# Mutating a nanobody against Immunity protein 51

Target, Immunity protein 51 from *Actinokineospora iranica*: MILNWPVLVFDFDLVPYVVHDQRYLVGIAESPETVDELVAVFDSEGNRFRVEFTGEIPGLIPEGGDAEELRGMVRQAVTRYPKEFTKVLQAAEIDTLPISDLVRLVCARIKV

Starting nanobody, numbered sequentially rather than by an antibody scheme: EVQLVESGGGLVQAGGSLRLSCVASGIIFDDKIMAWYRQPPGNERDWVATIIRDTTIYADSVKGRFTVSRDNAKNTLYLQMNSLEPEDTATYYCWDLDSDIWGQGTLVTVSS

The predicted pose of the binder on its target:
């Protein structure tokens, strides 16, 4: 499976992060404890990954799962952080876009 | 360089119709995720519609009255606005996901 950057990463509070390459990944996942706080990763094609240390650096390992989980996570993020997201992520878009397009939309609109 | 130029705005009576155009340069229109937004005077930008491939998604406030279409040969996105109401008064912008580029806007004024 080919990894397509950027990737969308969620922590256990459902805060989304846009991660553009391996260097950014190292910056948010510096230890095994930090990696345990990262609960989901979706690449720009909608493929799911998990973060694990492989040796001394974090890596993205392909993971199965229901791609529809992304919609739930994005909806919950908007609900939990309405000031940050309500104007930039629309419910109709979250519910209607194909998963890969939803990942790309979220990455473009939350740019950090 | 990507550029988007909106046009077709003007003054129109309530109940009337208007068609806006967004001409793009520097991109190939095929398969792009594009959107229309509007900014009412003194207010923040509001989402109007998104188009991706064969799917169009509309805000509830415009559903049934507005139609988005595109002409790939002319690199032009259209917004057909029917049954206009004074609440539709705004500067209208087109937006391109991949480049994150906005046009300069075109003003629509709907009088009663």
């Amino acid at each position: 499976m080919i990894l397509n950057w950027p990737v969308l990463v969620f922590d256990f509070d459902l805060v989304p992060y846009v991660v553009h390459d391996q260097r950014y990944l190292v910056g948010i996942a510096e230890s095994p404890e930090t990696v345990d706080e990262l609960v989901a990763v979706f690449d720009s094609e909608g493929n799911r990954f998990r973060v694990e240390f492989t040796g001394e650096i974090p890596g993205l390992i392909p993971e199965g799962g229901d791609a529809e989980e992304l919609r739930g996570m994005v909806r919950q993020a908007v609900t939990r952080y309405p000031k940050e997201f309500t104007k930039v992520l629309q419910a109709a878009e979250i519910d209607t876009l194909p998963i890969s397009d939803l990942v790309r939309l979220v990455c473009a609109r939350i740019k950090v | 360089e990507v550029q988007l130029v909106e046009s077709g705005g003007g003054l129109v009576q309530a109940g009337g119709s208007l068609r806006l155009s967004c001409v793009a340069s520097g991109i190939i229109f095929d398969d792009k995720i594009m959107a229309w937004y509007r900014q009412p005077p003194g207010n923040e930008r509001d989402w109007v519609a998104t188009i991706i491939r064969d799917t169009t998604i509309y805000a509830d406030s415009v559903k049934g009255r507005f139609t988005v279409s595109r002409d790939n040969a002319k690199n032009t996105l259209y917004l057909q606005m029917n049954s206009l109401e004074p609440e539709d008064t705004a500067t209208y912008y087109c937006w391109d996901l991949d480049s994150d580029i906005w046009g300069q806007g075109t003003l629509v004024t709907v009088s009663s």

All structures and changes in binding described here were computed, and none has been tested by experiment.

## Candidate 1: D98Q/D100G

Two acidic residues in the binder's CDR3 became neutral. D98 had formed a salt bridge with target R104, and D100 another with target K111. The modelled interaction became far weaker than that of the starting design, which remained the current lead. No reliable binding pose emerged. Losing both charge pairs was a plausible cause, though their effects could not be separated.

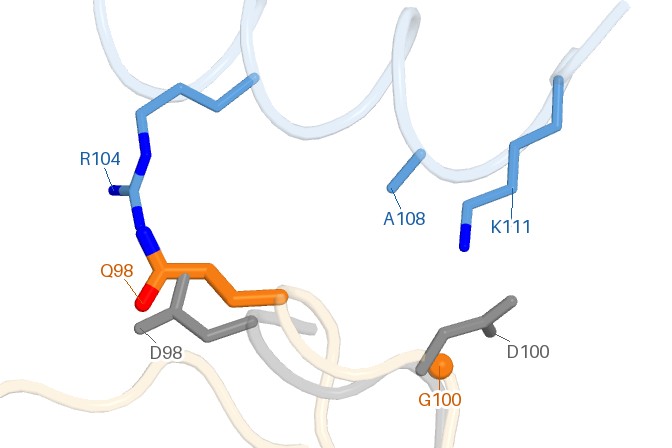
D98Q/D100G is overlaid on the earlier pose near target R104, A108 and K111, with old side chains gray, new ones orange and target residues blue. Here and below, any dashes link polar atoms that lie close in one sampled model; the description keeps to bonds found in a majority of the models.

## Candidate 2: I52H/R53Y

In the binder's CDR2, I52 had rested against target L97 and D101, while R53 paired with the charge of D101. Giving both positions aromatic rings weakened the predicted interaction greatly and left the binder's placement uncertain. Tyrosine could not supply arginine's positive charge, and polar histidine may have suited the target leucine poorly.

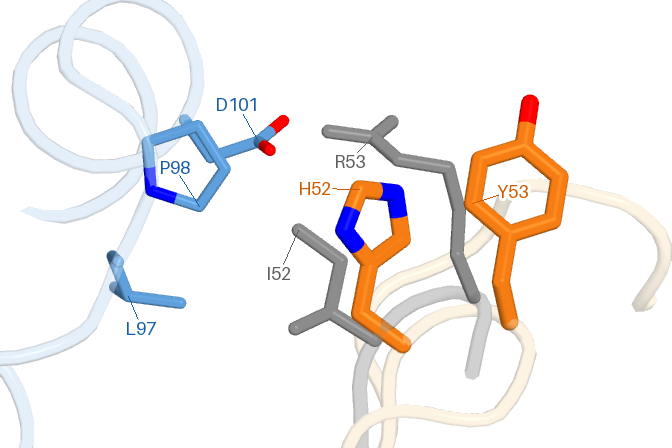
I52H/R53Y is laid onto the earlier pose beside target L97, P98 and D101.

## Candidate 3: I33H/T55S

This candidate changed binder I33, a CDR1 residue lying against target D101, and T55, which only grazed target T96. The result was a much weaker modelled interaction, with no dependable pose. Histidine may have fitted badly into the space that isoleucine had filled, but it was not tested alone.

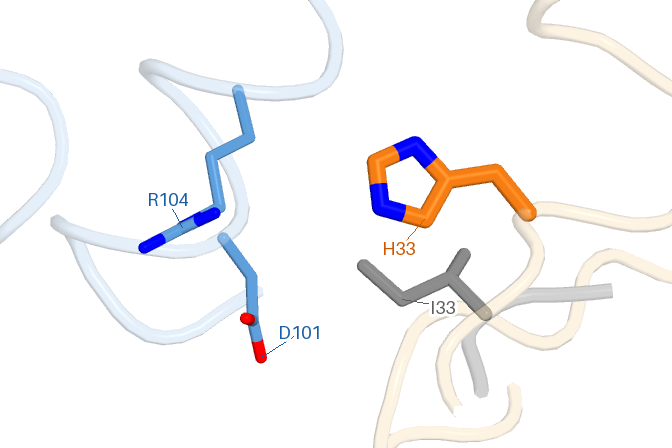
I33H is shown with target D101 and R104.

## Candidate 4: R53Q/I57Y/D98N

Amides replaced binder R53 and D98, the salt-bridge partners of target D101 and R104 respectively. Tyrosine replaced I57, which had nestled among target A92, E93, T96 and L97. Predicted binding fell sharply, and the binder could not be placed with confidence. Lost charge pairing, crowding by the ring, or both could have been responsible.

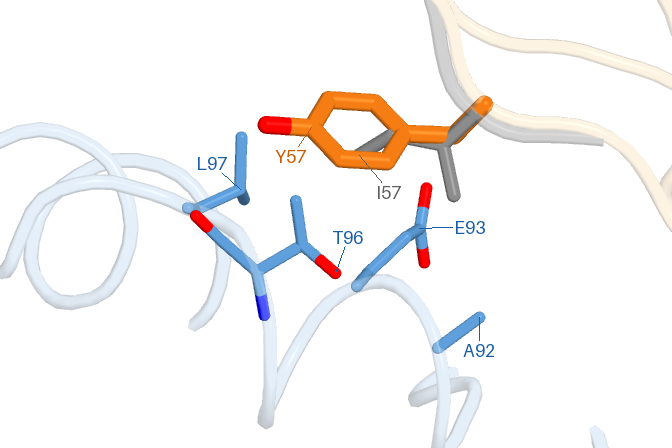
I57Y is superimposed on the earlier pose among target A92, E93, T96 and L97.

## Candidate 5: I52Y/I57F

Binder I52 and I57, which both touched target L97 and nearby residues, became aromatic. The modelled interaction came out far weaker, without a trustworthy pose. Because no charge had changed, size and shape were the likelier problem: a broad, rigid ring needs room that a branched aliphatic chain does not.

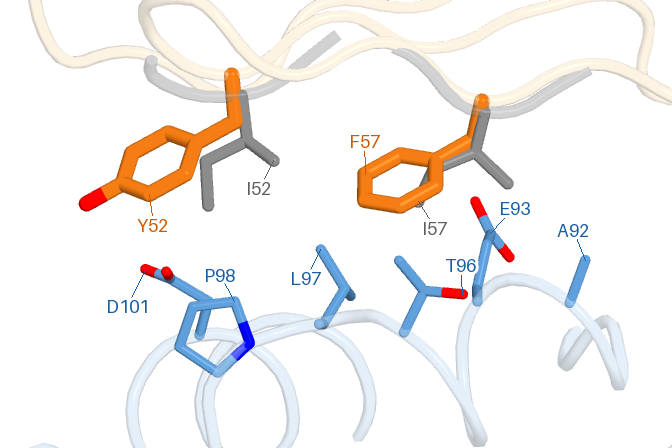
I52Y/I57F is placed on the earlier pose near target residues including E93, L97 and D101.

## Candidate 6: L97I

The binder's own L97, in CDR3, had contacted target R104, L105 and A108. Exchanging it for its isomer strengthened the modelled interaction, and this candidate became the current lead.

I97 lay against target L105 and R109, and contacts shifted elsewhere. Target R104 gained a hydrogen bond to the backbone of binder D31 and packing from I52, while binder R53 hydrogen-bonded to target S100. Binder I52 and I57 lost touch with target L97 and T96 respectively, and binder D100 gave up its salt bridge to K111. Moving the side chain's branch closer to the backbone may have let the whole binder settle differently.

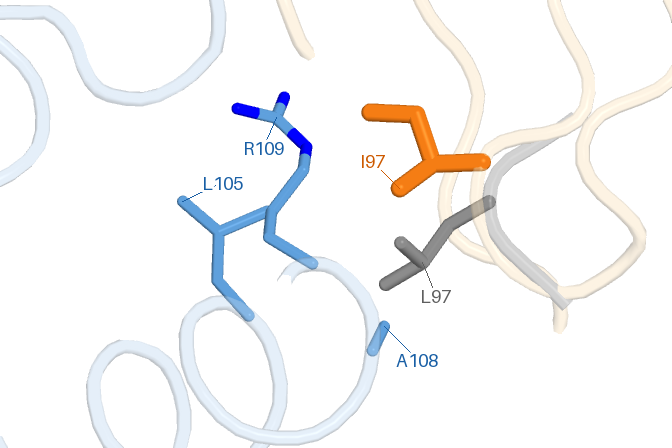
L97I is shown near target L105, A108 and R109, with the old binder laid onto the new pose.

## Candidate 7: T50Q/R53I

Binder T50 had hydrogen-bonded to target E93. R53 had engaged target S100 and D101, although it sat near the like charge of R104. With both replaced, the predicted interaction was far weaker than the current lead's, and no clear pose was found. Isoleucine could make none of arginine's polar bonds, and glutamine may have been too long for threonine's place.

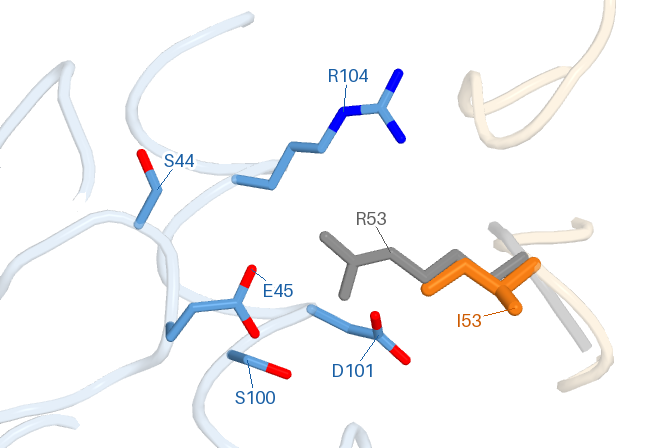
R53I is overlaid on the earlier pose near target residues including S100, D101 and R104.

## Candidate 8: F29I/T55S/I57V

Three binder side chains were made smaller. F29 had no steady target contact, T55 touched target L97 and P98 and hydrogen-bonded to D101, and I57 met target A92, E93 and L97. The modelled interaction grew stronger, so all three mutations passed into the current lead.

S55 kept the hydrogen bond, V57 kept isoleucine's partners, and binder I52 regained target L97. Trimming may have eased the fit of CDR2, though no single mutation could be credited. Since serine was tolerated here, I33H became the likelier culprit in candidate 3.

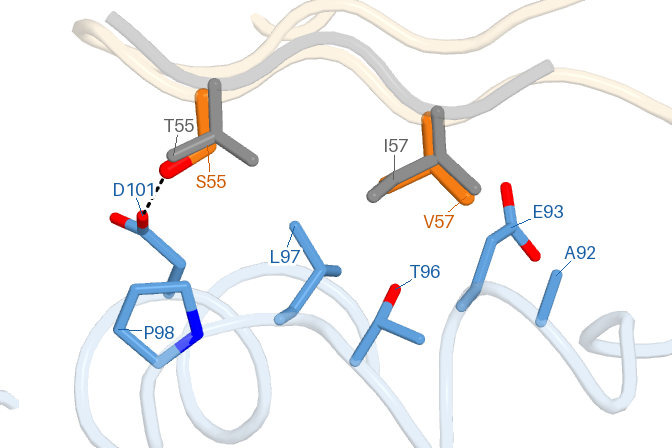
T55S/I57V is shown with target A92, E93, T96, L97, P98 and D101.

## Candidate 9: I33V/V57A/I97M

Binder I33, by now against target R104 and L105, was shortened, as was V57, beside target A92, E93 and L97. Methionine replaced binder I97, which touched target A108 and R109. Together these mutations weakened the predicted interaction.

V33 no longer reached R104, and A57 lost A92. M97 added target L105, and a few contacts appeared elsewhere, but these apparently did not compensate. The shorter side chains may have left gaps.

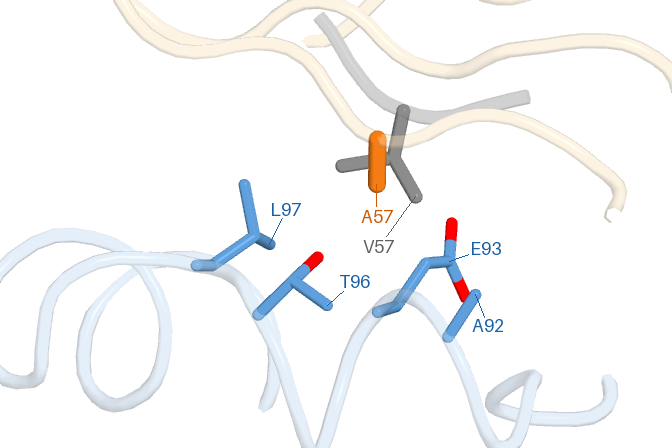
V57A is shown beside target A92, E93, T96 and L97.

## Candidate 10: T50D

Aspartate took the place of binder T50, the hydrogen-bond partner of target E93. The modelled interaction got weaker. D50 formed a salt bridge with target R109, but it also pressed its negative charge against E93. That repulsion and the lost hydrogen bond probably outweighed the new pairing, a reminder that a charge feels all of its neighbours.

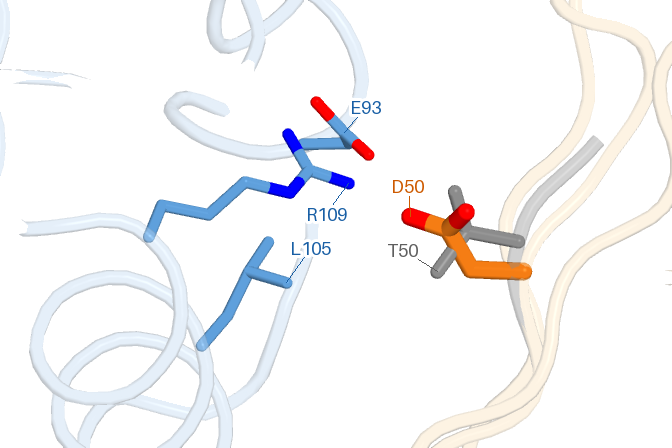
T50D is shown with target E93, L105 and R109.

## Candidate 11: R53K

This mutation kept the positive charge of binder R53, which bridged to target D101 close to target R104. Predicted binding weakened. K53 lost the salt bridge yet stayed near R104, and binder V57 slipped away from target E93. Charge alone therefore seemed insufficient: arginine's longer reach and forked tip were probably needed to engage D101.

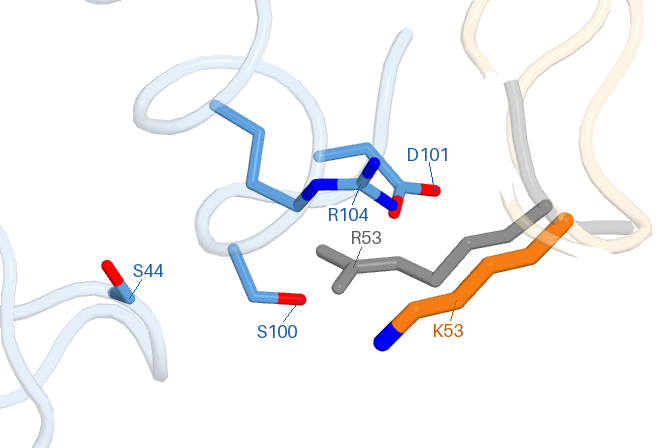
R53K is shown with target S44, S100, D101 and R104.

## Candidate 12: I33R/T50K

Long, positive side chains replaced binder I33, next to target R104 and L105, and T50, bonded to target E93. A far weaker modelled interaction followed, with no reliable pose. Lysine might have attracted E93, but both newcomers needed extra room and may have been repelled by target R104 and R109.

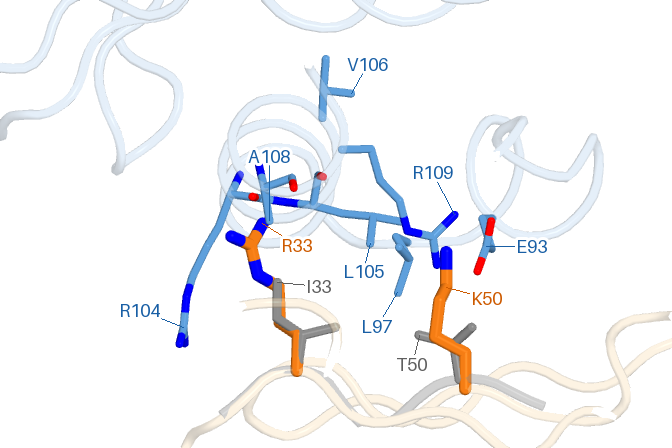
I33R/T50K is laid onto the earlier pose near target residues including E93, R104, L105 and R109.

## Candidate 13: D31Q/I52K/R53Y

Binder D31 had held target R104 through a backbone hydrogen bond, I52 had touched target L97, D101 and R104, and R53 had paired with D101. Changing all three made the predicted interaction much weaker and the pose uncertain. Likely costs were the missing arginine and a lysine charge placed between a leucine and the positive R104.

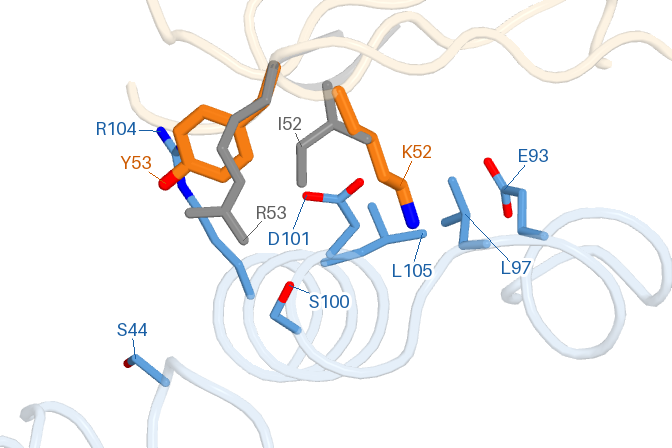
I52K/R53Y is superimposed on the earlier pose near target residues including L97, D101 and R104.

## Candidate 14: D98E

Binder D98, which in the current lead only brushed target R104 and A108, was lengthened by one carbon. The modelled interaction stayed about the same, and the mutation was not kept. E98 did form a salt bridge with R104. Its benefit may have been offset by the cost of shedding water and restraining a more flexible chain.

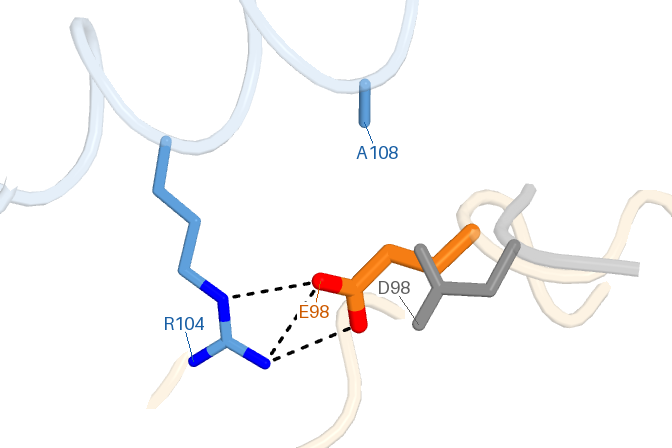
D98E is shown beside target R104 and A108.

## Candidate 15: V57E

Glutamate replaced binder V57, which had sat against target A92, E93 and L97. This one change left the predicted interaction far weaker, and no convincing pose remained. The acid would probably have been partly buried against nonpolar side chains while facing the like charge of E93.

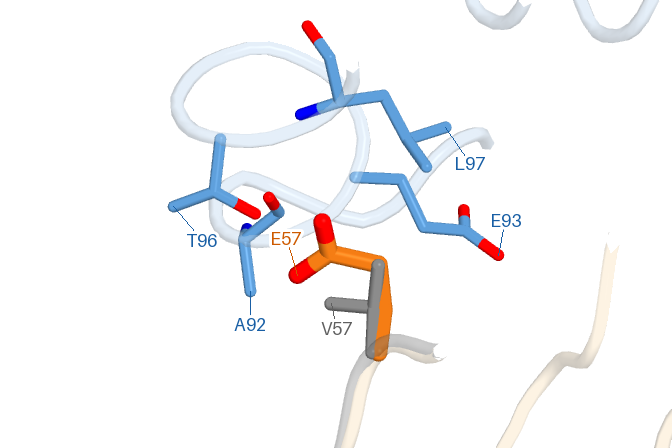
V57E is overlaid on the earlier pose among target A92, E93, T96 and L97.

## Candidate 16: D54E/T56I

Neither D54 nor T56, both in the binder's CDR2, had touched the target consistently. Mutating them strengthened the modelled interaction, and the candidate took over as the current lead. E54 and I56 made no steady contact either, and binder V57 lost its contact with target E93. The contacts did not explain the gain.

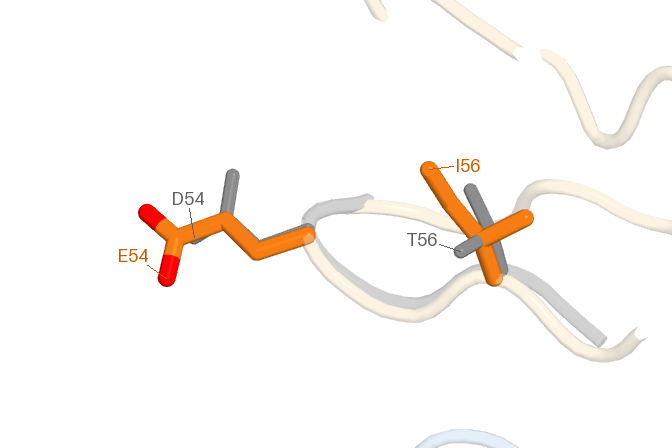
D54E/T56I is shown with no target residue close enough to be drawn.

## Candidate 17: I52W/W95F

Binder I52, set against target L97, D101 and R104, grew to tryptophan, while W95, lying on target K87, shrank to phenylalanine. The predicted interaction weakened drastically, and the binder had no well-defined position. Crowding at position 52 would be consistent with the earlier rings tried there, although W95F may also have contributed.

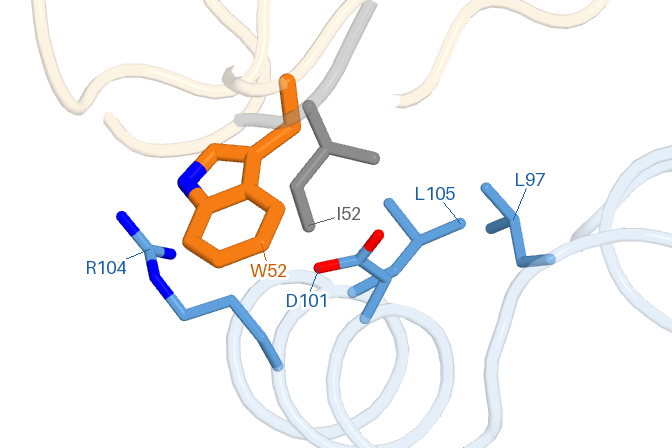
I52W is placed on the earlier pose near target L97, D101, R104 and L105.

## Candidate 18: D31S/I52L/Y58F

These mutations altered binder D31, whose backbone bonded to target R104; I52, against target L97, D101 and R104; and Y58, which scarcely reached target A92. The modelled interaction was weaker than the current lead's.

S31 only skimmed R104, L52 retained just D101, and F58 stayed marginal. Binder R53 gained a salt bridge to target E45, while binder Y37 lost target K87. Isoleucine's particular shape may have mattered, but so may the lost hydrogen bond.

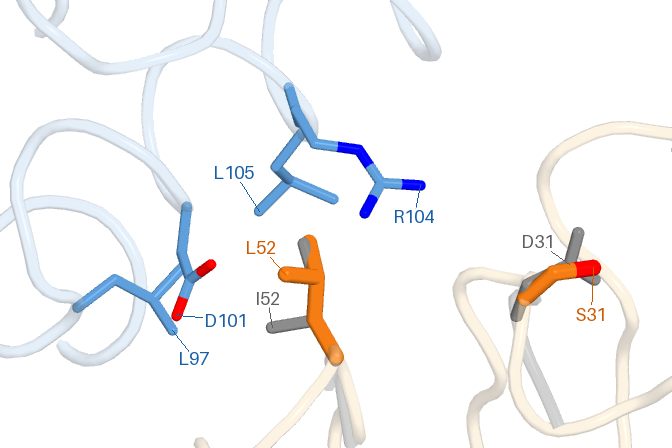
D31S/I52L is shown with target L97, D101, R104 and L105.

## The final design and what the target favored

Candidate 16 was the best overall. It carried F29I/D54E/T55S/T56I/I57V/L97I, had a confidently modelled interface, and was predicted to bind far more strongly than the starting nanobody.

Final sequence: EVQLVESGGGLVQAGGSLRLSCVASGIIIDDKIMAWYRQPPGNERDWVATIIRESIVYADSVKGRFTVSRDNAKNTLYLQMNSLEPEDTATYYCWDIDSDIWGQGTLVTVSS

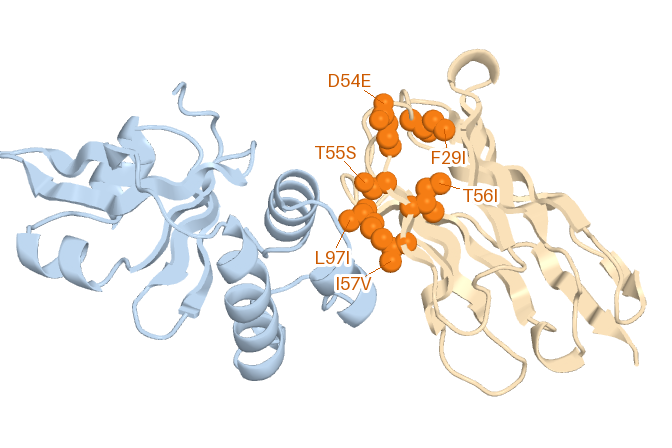
The final complex is shown with the target pale blue, the binder pale orange and the side chains that differ from the start as orange spheres.

The predictions favored compact, branched, nonpolar side chains against the target's helical surface. Binder I33 met target R104 and L105, I52 met target L97, D101 and R104, V57 met target A92 and L97, and I97 met target R109. The binder's aromatic residues added packing, W47 against target Q90, A92 and E93, and Y37, W95 and W102 against target K87, though none was tested alone.

Among polar contacts, the models preferred a small, neutral hydrogen-bond donor at binder position 50 for target E93, and arginine at 53 for target D101 and S100. Binder S55 also bonded to D101, while D98 and the backbone of D31 held target R104. E54 and I56 were favored as a pair for reasons that remained unclear.

The predictions argued most directly against acids at binder positions 50 and 57 and against lysine at 53. Combined mutations also suggested avoiding rings at 52 and 57, positive charges at 33 and 52, and further shortening at 33 and 57. On this surface, a new salt bridge did not by itself strengthen predicted binding, and the favored changes at the interface were small adjustments of shape.